Editing a nanobody against a bacterial phosphohydrolase

The target is a bacterial phosphohydrolase, or possibly one domain of it: MGDSLTGLIVATTLVLPSKKLIDVDSPMVLRRFGERSFAKGTRRENIQMCQEKIGLSLEEFVRISLESMQKISNDLGL

The starting binder is this nanobody, numbered sequentially along the chain: DVQLQASGGGSVQAGGSLRLSCVASQNIRSLLLMGWYRQVPGSQRERVALIHEDLTSYAGSVEGRFTISRDNAKNSIYLQMNNLKPEDSAVYYCRAIGSGFYWGQGTQVTVSS

Predicted structure:
Amino acid sequence: MGDSLTGLIVATTLVLPSKKLIDVDSPMVLRRFGERSFAKGTRRENIQMCQEKIGLSLEEFVRISLESMQKISNDLGL
Amino acid sequence: DVQLQASGGGSVQAGGSLRLSCVASQNIRSLLLMGWYRQVPGSQRERVALIHEDLTSYAGSVEGRFTISRDNAKNSIYLQMNNLKPEDSAVYYCRAIGSGFYWGQGTQVTVSS
């Protein structure tokens, strides 16, 4: 659940010229979420099921997850 | 818990090539991120290369010379190191990120001038 969204965030980072997680924002991730051909290993239905269970909008879920990952960007190497 | 076993280090002359291998104890498709780091004595481990699915990232000092790849069937990632320089001498570590942060044992690469 968080793993599927974290995978999308990593893929979004690695296609940037900078390849730095601090340069990713929620609109970028949301746009990539909507592109079915991008990061095909990401199971988008699992992201939506998890988002529905916690009662957040998709936008809020993405924002919170991205912020959490950015706090540990050095540990991720991104 | 993920076990990582790195191999393929050795001694080569400058300009030579080596290929490092890292075998994971679980399905690497379930891991978020894998990569290679290196360390010389007295320094912090430095990122060399990262891979997520078919997306990669390299340290500037190795870009164009090193290639990271993965083989899902063998639960392995690789680092092809070409045009090696003495500055590439280090202990190389495989790393995986999944439910936690995991390191392999190092493999020594020594490049003589």

All structures and effects described here come from computation, and none has been measured by experiment.

Problem. What does H52L, in the binder's CDR2, do to the starting design?

Solution. Predicted affinity falls sharply. In the parent, His52 lies against the target's helical Gly7, Val10 and Ala11 and hydrogen bonds to the Gly7 backbone. The variant cannot be placed reliably. Leucine has neither a flat ring nor polar side-chain atoms, and either could matter here.

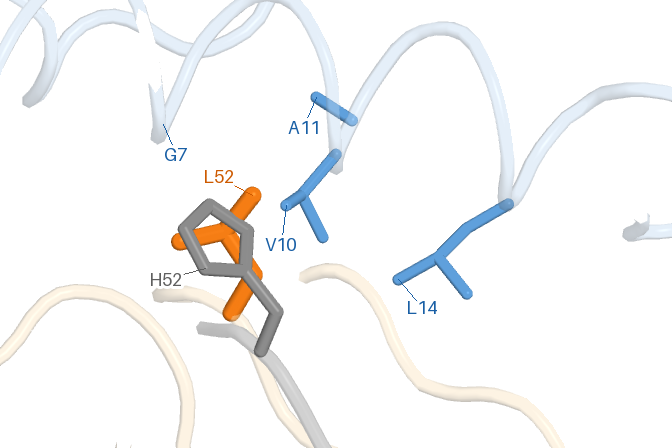
H52L beside target Gly7, Val10, Ala11 and Leu14, with the old side chain gray, the new one orange and target residues blue. The close-ups each come from a single predicted structure, whose polar contacts are dashed; some don't hold up in repeat predictions, and the text doesn't count them.

Problem. How does L55R/S57E/F101G, spanning CDR2 and CDR3, compare with the parent?

Solution. It is far inferior by the score, with no dependable docking. Arginine puts a charge where Leu55 covered the target's nonpolar Ala11, Leu14 and Val15. Glutamate replaces a serine that grazed target Leu14 and Lys19, and glycine removes the ring resting on target Asp75. Any of these could be responsible.

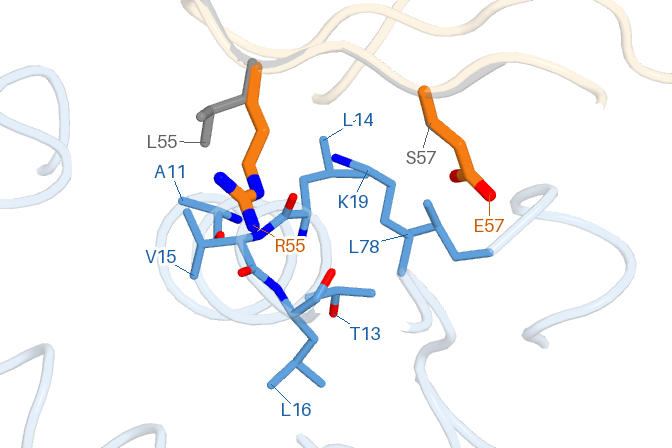
L55R and S57E laid onto the parent's pose, near target Ala11, Leu14, Val15 and Lys19.

Problem. What follows from L33A in CDR1?

Solution. The edit is predicted to weaken binding greatly. The binder's Leu33 packs against Leu78 at the target's C-terminal end, and with alanine the model settles on no clear complex. A methyl group is probably too short to maintain this hydrophobic contact.

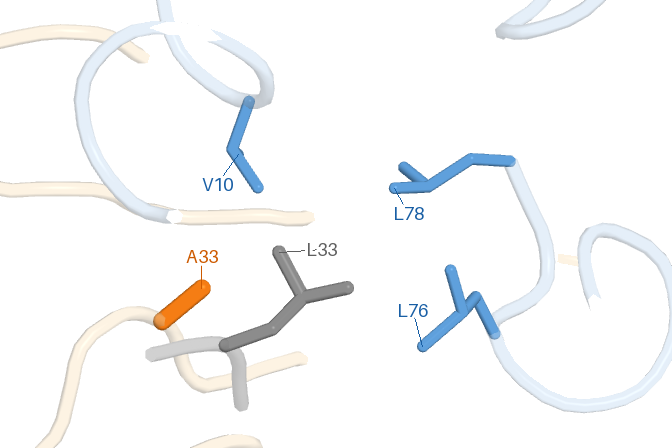
L33A with target Val10, Leu76 and Leu78.

Problem. Staying in CDR1, what is the effect of R29F?

Solution. Predicted affinity is much lower, and the binding geometry becomes uncertain. The binder's Arg29 has no lasting contact with the target, so the contacts do not explain this. An aromatic group might disturb the loop itself, but that is conjecture.

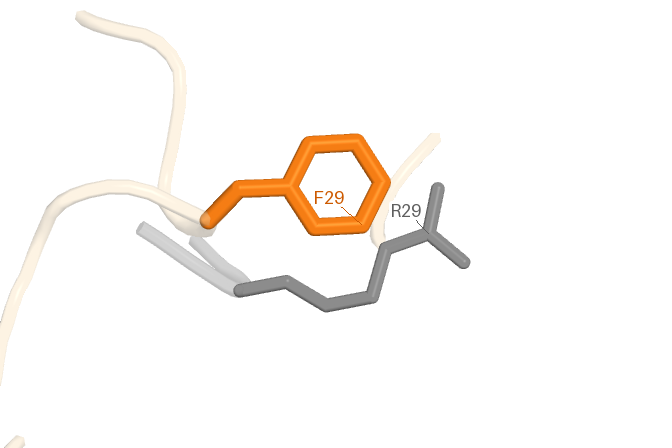
R29F, with no target residue close enough to draw.

Problem. How does L33F/L55K/F101W fare, with an edit in each CDR?

Solution. It is much less likely to bind, by the model, which finds no convincing pose. The edits enlarge the side chains that met target Leu78 and Asp75, and bring a charge to the patch around target Leu14. Crowding and charge burial are both plausible, and this variant cannot separate them.

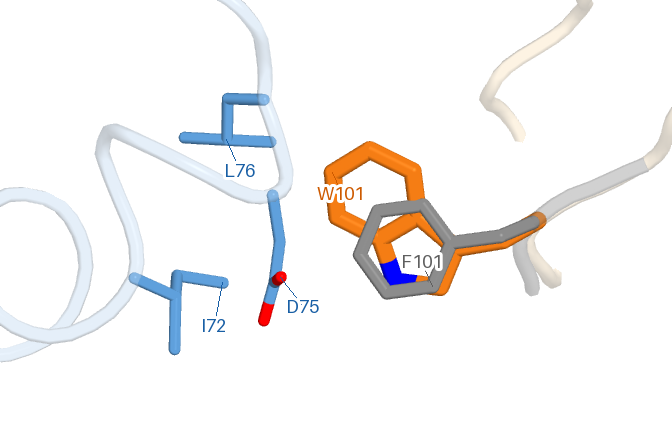
F101W laid onto the parent's pose, near target Ile72, Asp75 and Leu76.

Problem. What happens with L50G in CDR2?

Solution. Predicted affinity drops steeply, and no trustworthy complex emerges. The binder's Leu50 only brushes the target's Leu76, Gly77 and Leu78, so lost contact seems an incomplete explanation. Glycine may also leave a gap or loosen the binder's backbone.

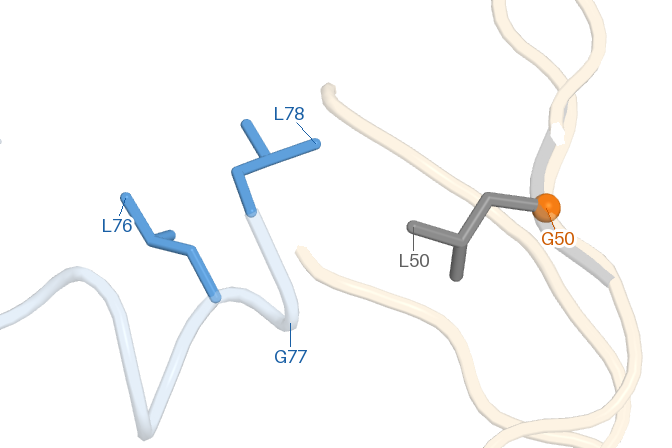
L50G laid onto the parent's pose, near target Leu76, Gly77 and Leu78.

Problem. And L50N, at the same position?

Solution. This variant is superior by the score and becomes the parent. Asn50 hydrogen bonds to the backbone of target Gly77, which leucine's side chain cannot do. An amide of similar size appears well suited to this stretch of loop.

Other binder contacts shift too. Framework Arg47 trades its hydrogen bond to target Gly77 for packing, Arg95 in CDR3 gains a bond to the target's Leu76 backbone, and Ser57 settles against target Lys19. His52 loses its bond to target Gly7, so the gain comes with some exchange.

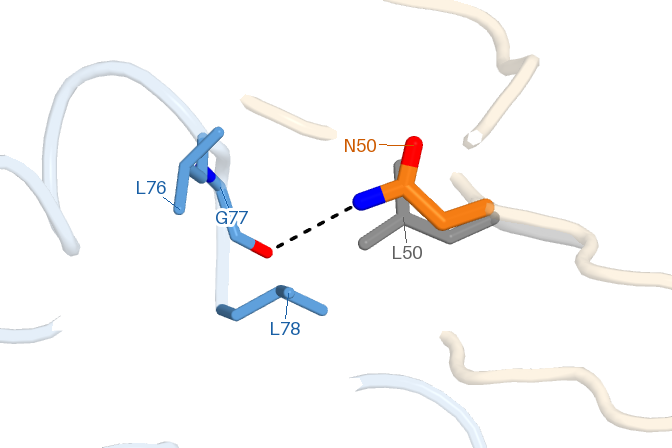
L50N with target Leu76, Gly77 and Leu78.

Problem. With Asn50 in place, what does L55A do in CDR2?

Solution. It is predicted to weaken binding severely, leaving the nanobody without a well-defined position. Leu55 spans the target's Ala11, Leu14 and Val15, a hydrophobic helix face. Because this edit stands alone, it suggests that leucine's bulk is needed to cover that surface.

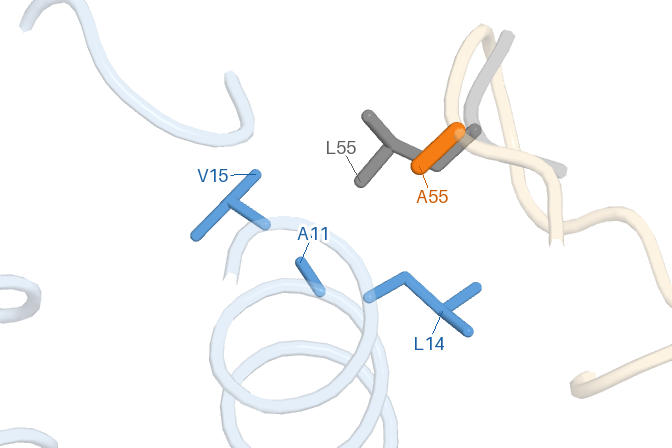
L55A with target Ala11, Leu14 and Val15.

Problem. What comes of L32R/L33F/E53I, across CDR1 and CDR2?

Solution. Predicted affinity is far lower, and the pose is unresolved. In the parent, Leu32 touches target Thr6 and Val10, Leu33 meets target Leu78, and Glu53 just reaches target Gly41. The variant adds charge at the first site and bulk at the second, and removes charge at the third. No individual edit can be blamed.

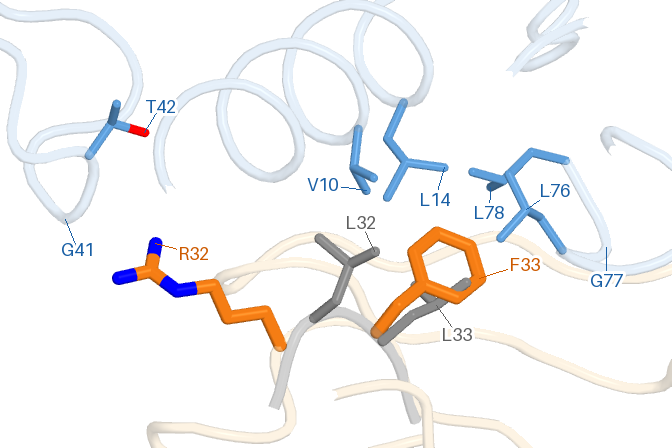
L32R and L33F laid onto the parent's pose, near target Val10, Gly41, Leu76 and Leu78.

Problem. How does L32H, in CDR1, compare?

Solution. Predicted affinity rises, and the edit is carried forward. Leu32 packed on the target's Thr6 and Val10. His32 keeps Thr6, adds target Asp3 and Gly7, and hydrogen bonds to the Asp3 backbone. A ring that can both pack and bond probably suits the polar start of this helix.

Meanwhile the binder's Leu33 picks up target Val10, and its Glu53 now packs on target Ala39 and bonds to the Gly41 backbone.

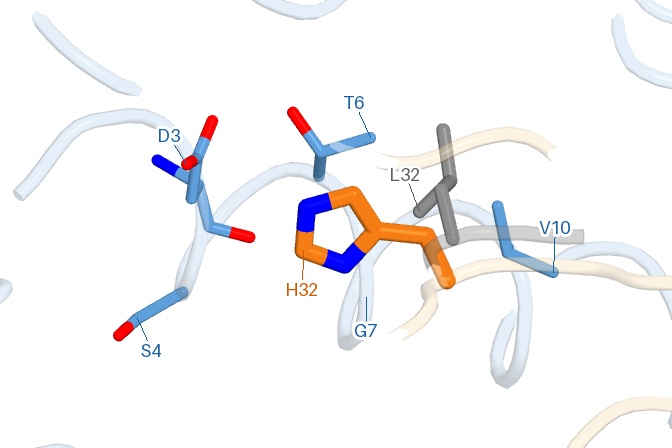
L32H with target Asp3, Thr6, Gly7 and Val10.

Problem. On this new parent, what is the result of N50S/S57T/F101R?

Solution. The variant is far inferior by the score and has no reliable binding mode. Serine may be too short for Asn50's bond to target Gly77. Threonine adds a branch beside target Lys19, and arginine replaces the ring that now lies on target Asp75 and Leu76. A salt bridge to Asp75 is conceivable, but that possibility does not rescue the combination.

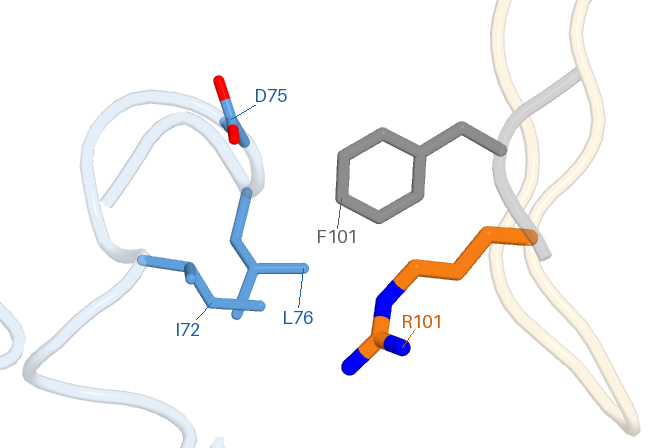
F101R with target Ile72, Asp75 and Leu76.

Problem. What about N50R alone?

Solution. It is much less likely to bind, by the model, and cannot be docked with confidence. Arginine can donate hydrogen bonds, as Asn50 does to target Gly77, but it is much longer and positively charged. Donor chemistry alone seems insufficient without the proper fit.

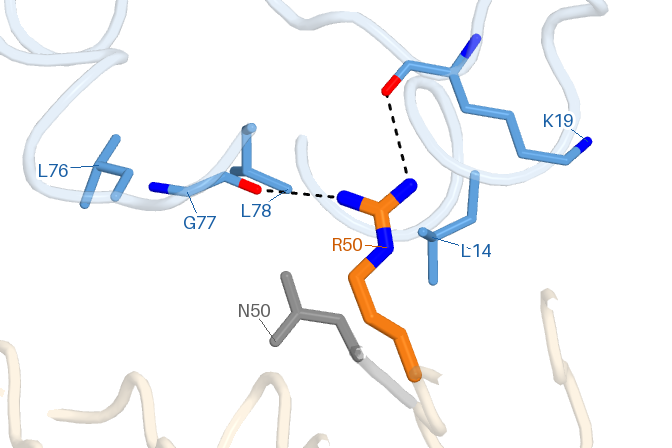
N50R with target Lys19, Leu76, Gly77 and Leu78.

Problem. Where does E53T/L55V/F101I, in CDR2 and CDR3, leave the design?

Solution. Predicted affinity falls a long way, and no clear pose remains. Each new side chain is smaller and branches close to the backbone. They may fall short of the target's Ala39 and Gly41, its Leu14 patch, and its Asp75 and Leu76, respectively. Their separate costs are unknown.

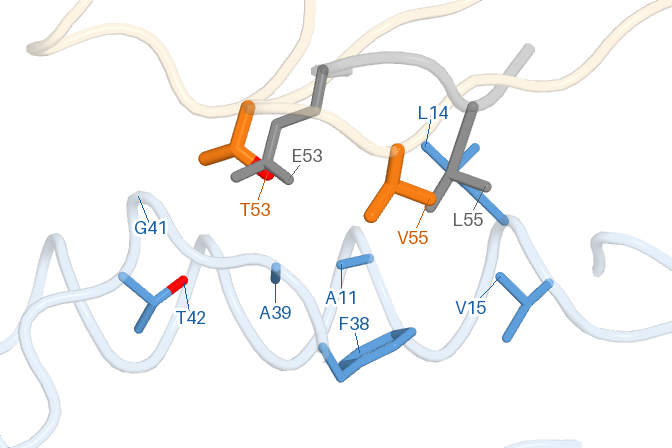
L55V and E53T with target Ala11, Leu14, Val15, Ala39 and Gly41.

Problem. What does I97L do in CDR3?

Solution. Predicted affinity is essentially unchanged, and the parent is kept. Both isomers pack on the target's Leu76, so this hydrophobic contact seems indifferent to where the side chain branches.

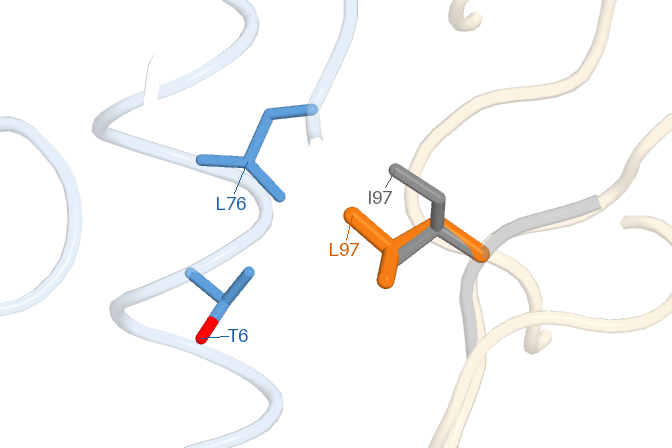
I97L with target Thr6 and Leu76.

Problem. How does S57E, in CDR2, fare by itself?

Solution. It is predicted to weaken binding substantially. Glu57 packs on the target's Lys19 just as Ser57 did, so the contacts leave the drop unexplained. No salt bridge appears, and placing an acid near a lysine does not guarantee a gain.

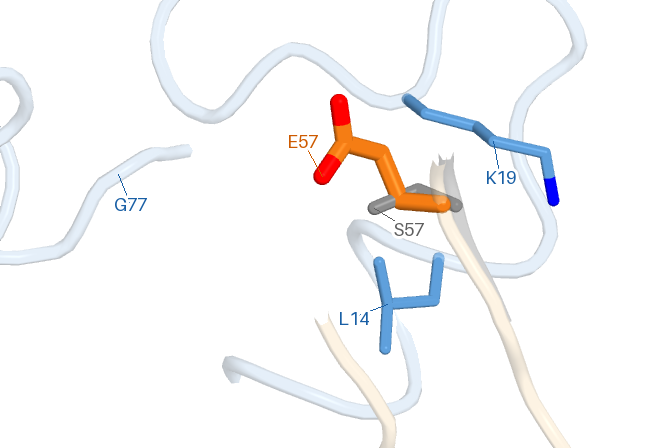
S57E with target Leu14, Lys19 and Gly77.

Problem. What is the effect of E53W in the same loop?

Solution. Predicted affinity is much lower. Trp53 touches the target's Gly41 but lacks Glu53's hydrogen bond there and its packing on target Ala39. The binder's His32 also loses target Gly7, and its Leu33 loses target Val10. The large ring may shift the binder enough to loosen CDR1.

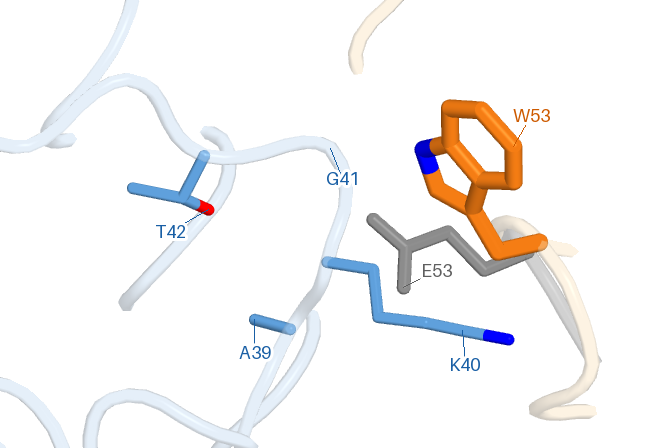
E53W with target Ala39, Lys40, Gly41 and Thr42.

Problem. How does N50Y compare with the parent?

Solution. It is far inferior by the score, and its placement is doubtful. Tyrosine carries its polar group at the end of a rigid ring, probably too far out to copy Asn50's bond to target Gly77. Together with glycine and arginine, it suggests a site with narrow size limits.

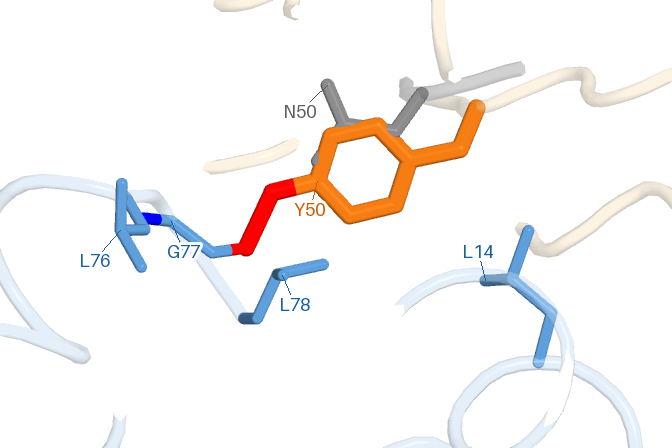
N50Y with target Leu14, Leu76, Gly77 and Leu78.

Problem. What follows from E53G?

Solution. Predicted affinity falls heavily, and the model cannot settle on a complex. Glycine has no side chain to replace Glu53 against the target's Ala39 and Gly41. Since tryptophan also does poorly, the likely preference is for a flexible polar group that reaches the loop's backbone.

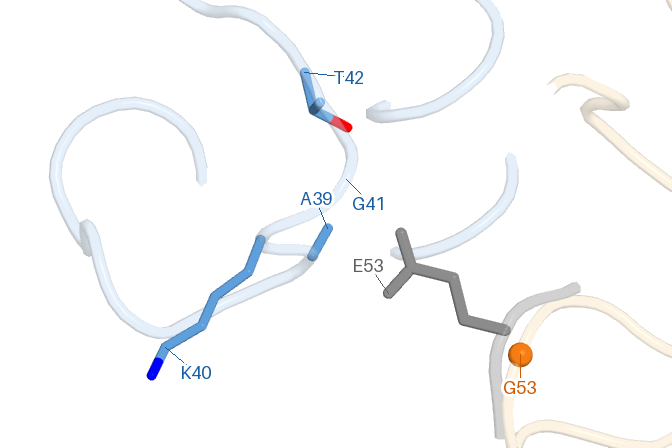
E53G with target Ala39, Lys40, Gly41 and Thr42.

Problem. What does R29E/T56W/I97L do, with an edit in each CDR?

Solution. It is predicted to strengthen binding, and all three edits are kept. Glu29, like arginine, makes no steady contact. Trp56 preserves Thr56's main-chain hydrogen bond to target Lys19, and Leu97 still packs on target Leu76. The new contact is elsewhere, between the binder's Leu55 and target Phe38. I97L was neutral alone, which points toward the other edits or the combination, but neither R29E nor T56W can be credited individually.

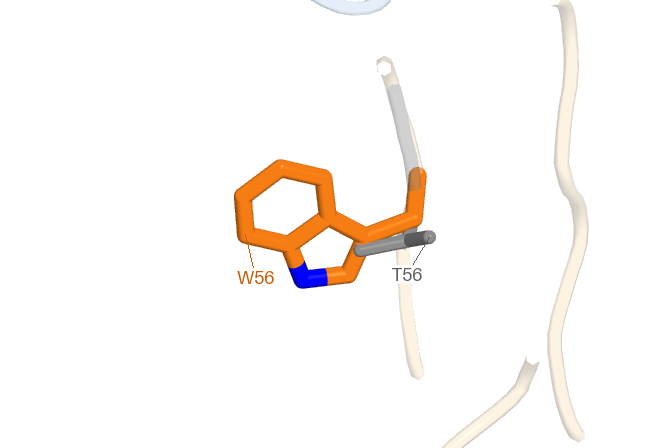
T56W, with no target residue close enough to draw.

The best design overall carries R29E/L32H/L50N/T56W/I97L. It is far superior to the start by the score, and its interface is modelled with confidence. Its sequence is: DVQLQASGGGSVQAGGSLRLSCVASQNIESLHLMGWYRQVPGSQRERVANIHEDLWSYAGSVEGRFTISRDNAKNSIYLQMNNLKPEDSAVYYCRALGSGFYWGQGTQVTVSS

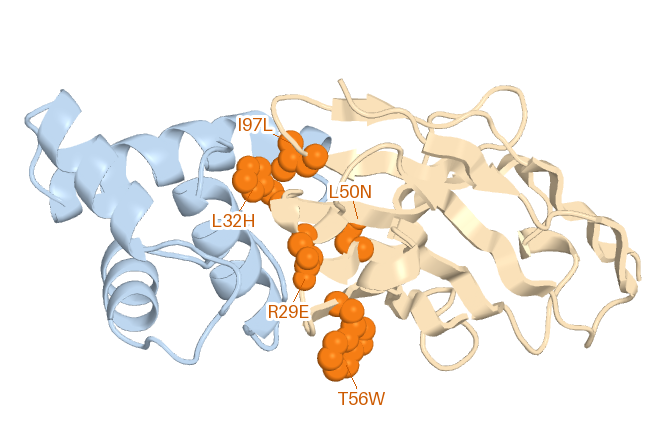
The whole final complex, with the target pale blue, the binder pale orange and side chains that differ from the start as orange spheres.

For this target, the predictions favor hydrophobic packing bordered by hydrogen bonds to the target's backbone. Along the target's first helix, they favor histidines at binder positions 32 and 52, bonded in the final model to target Asp3 and Gly7. They also favor a full-length leucine at binder position 55, covering target Ala11, Leu14, Val15 and Phe38.

At the target's C-terminal end, the binder's Leu33 bridges Val10 and Leu78, while a compact amide, Asn50, bonds to Gly77. The binder's Arg47, Arg95 and Phe101 surround target Asp75 to Gly77, although none was edited alone, and position 97 accepts leucine or isoleucine. On the target's other loops, the predictions favor the binder's Glu53 against the Lys40 and Gly41 backbone, and its small Ser57 and the main chain of position 56 beside Lys19.

In the binder, they disfavor trimming Leu33 or Leu55 to alanine, leucine at 52, glycine or large side chains at 50 and 53, and glutamate at 57. Phenylalanine at 29 is disfavored too, even though that position makes no steady contact with the target.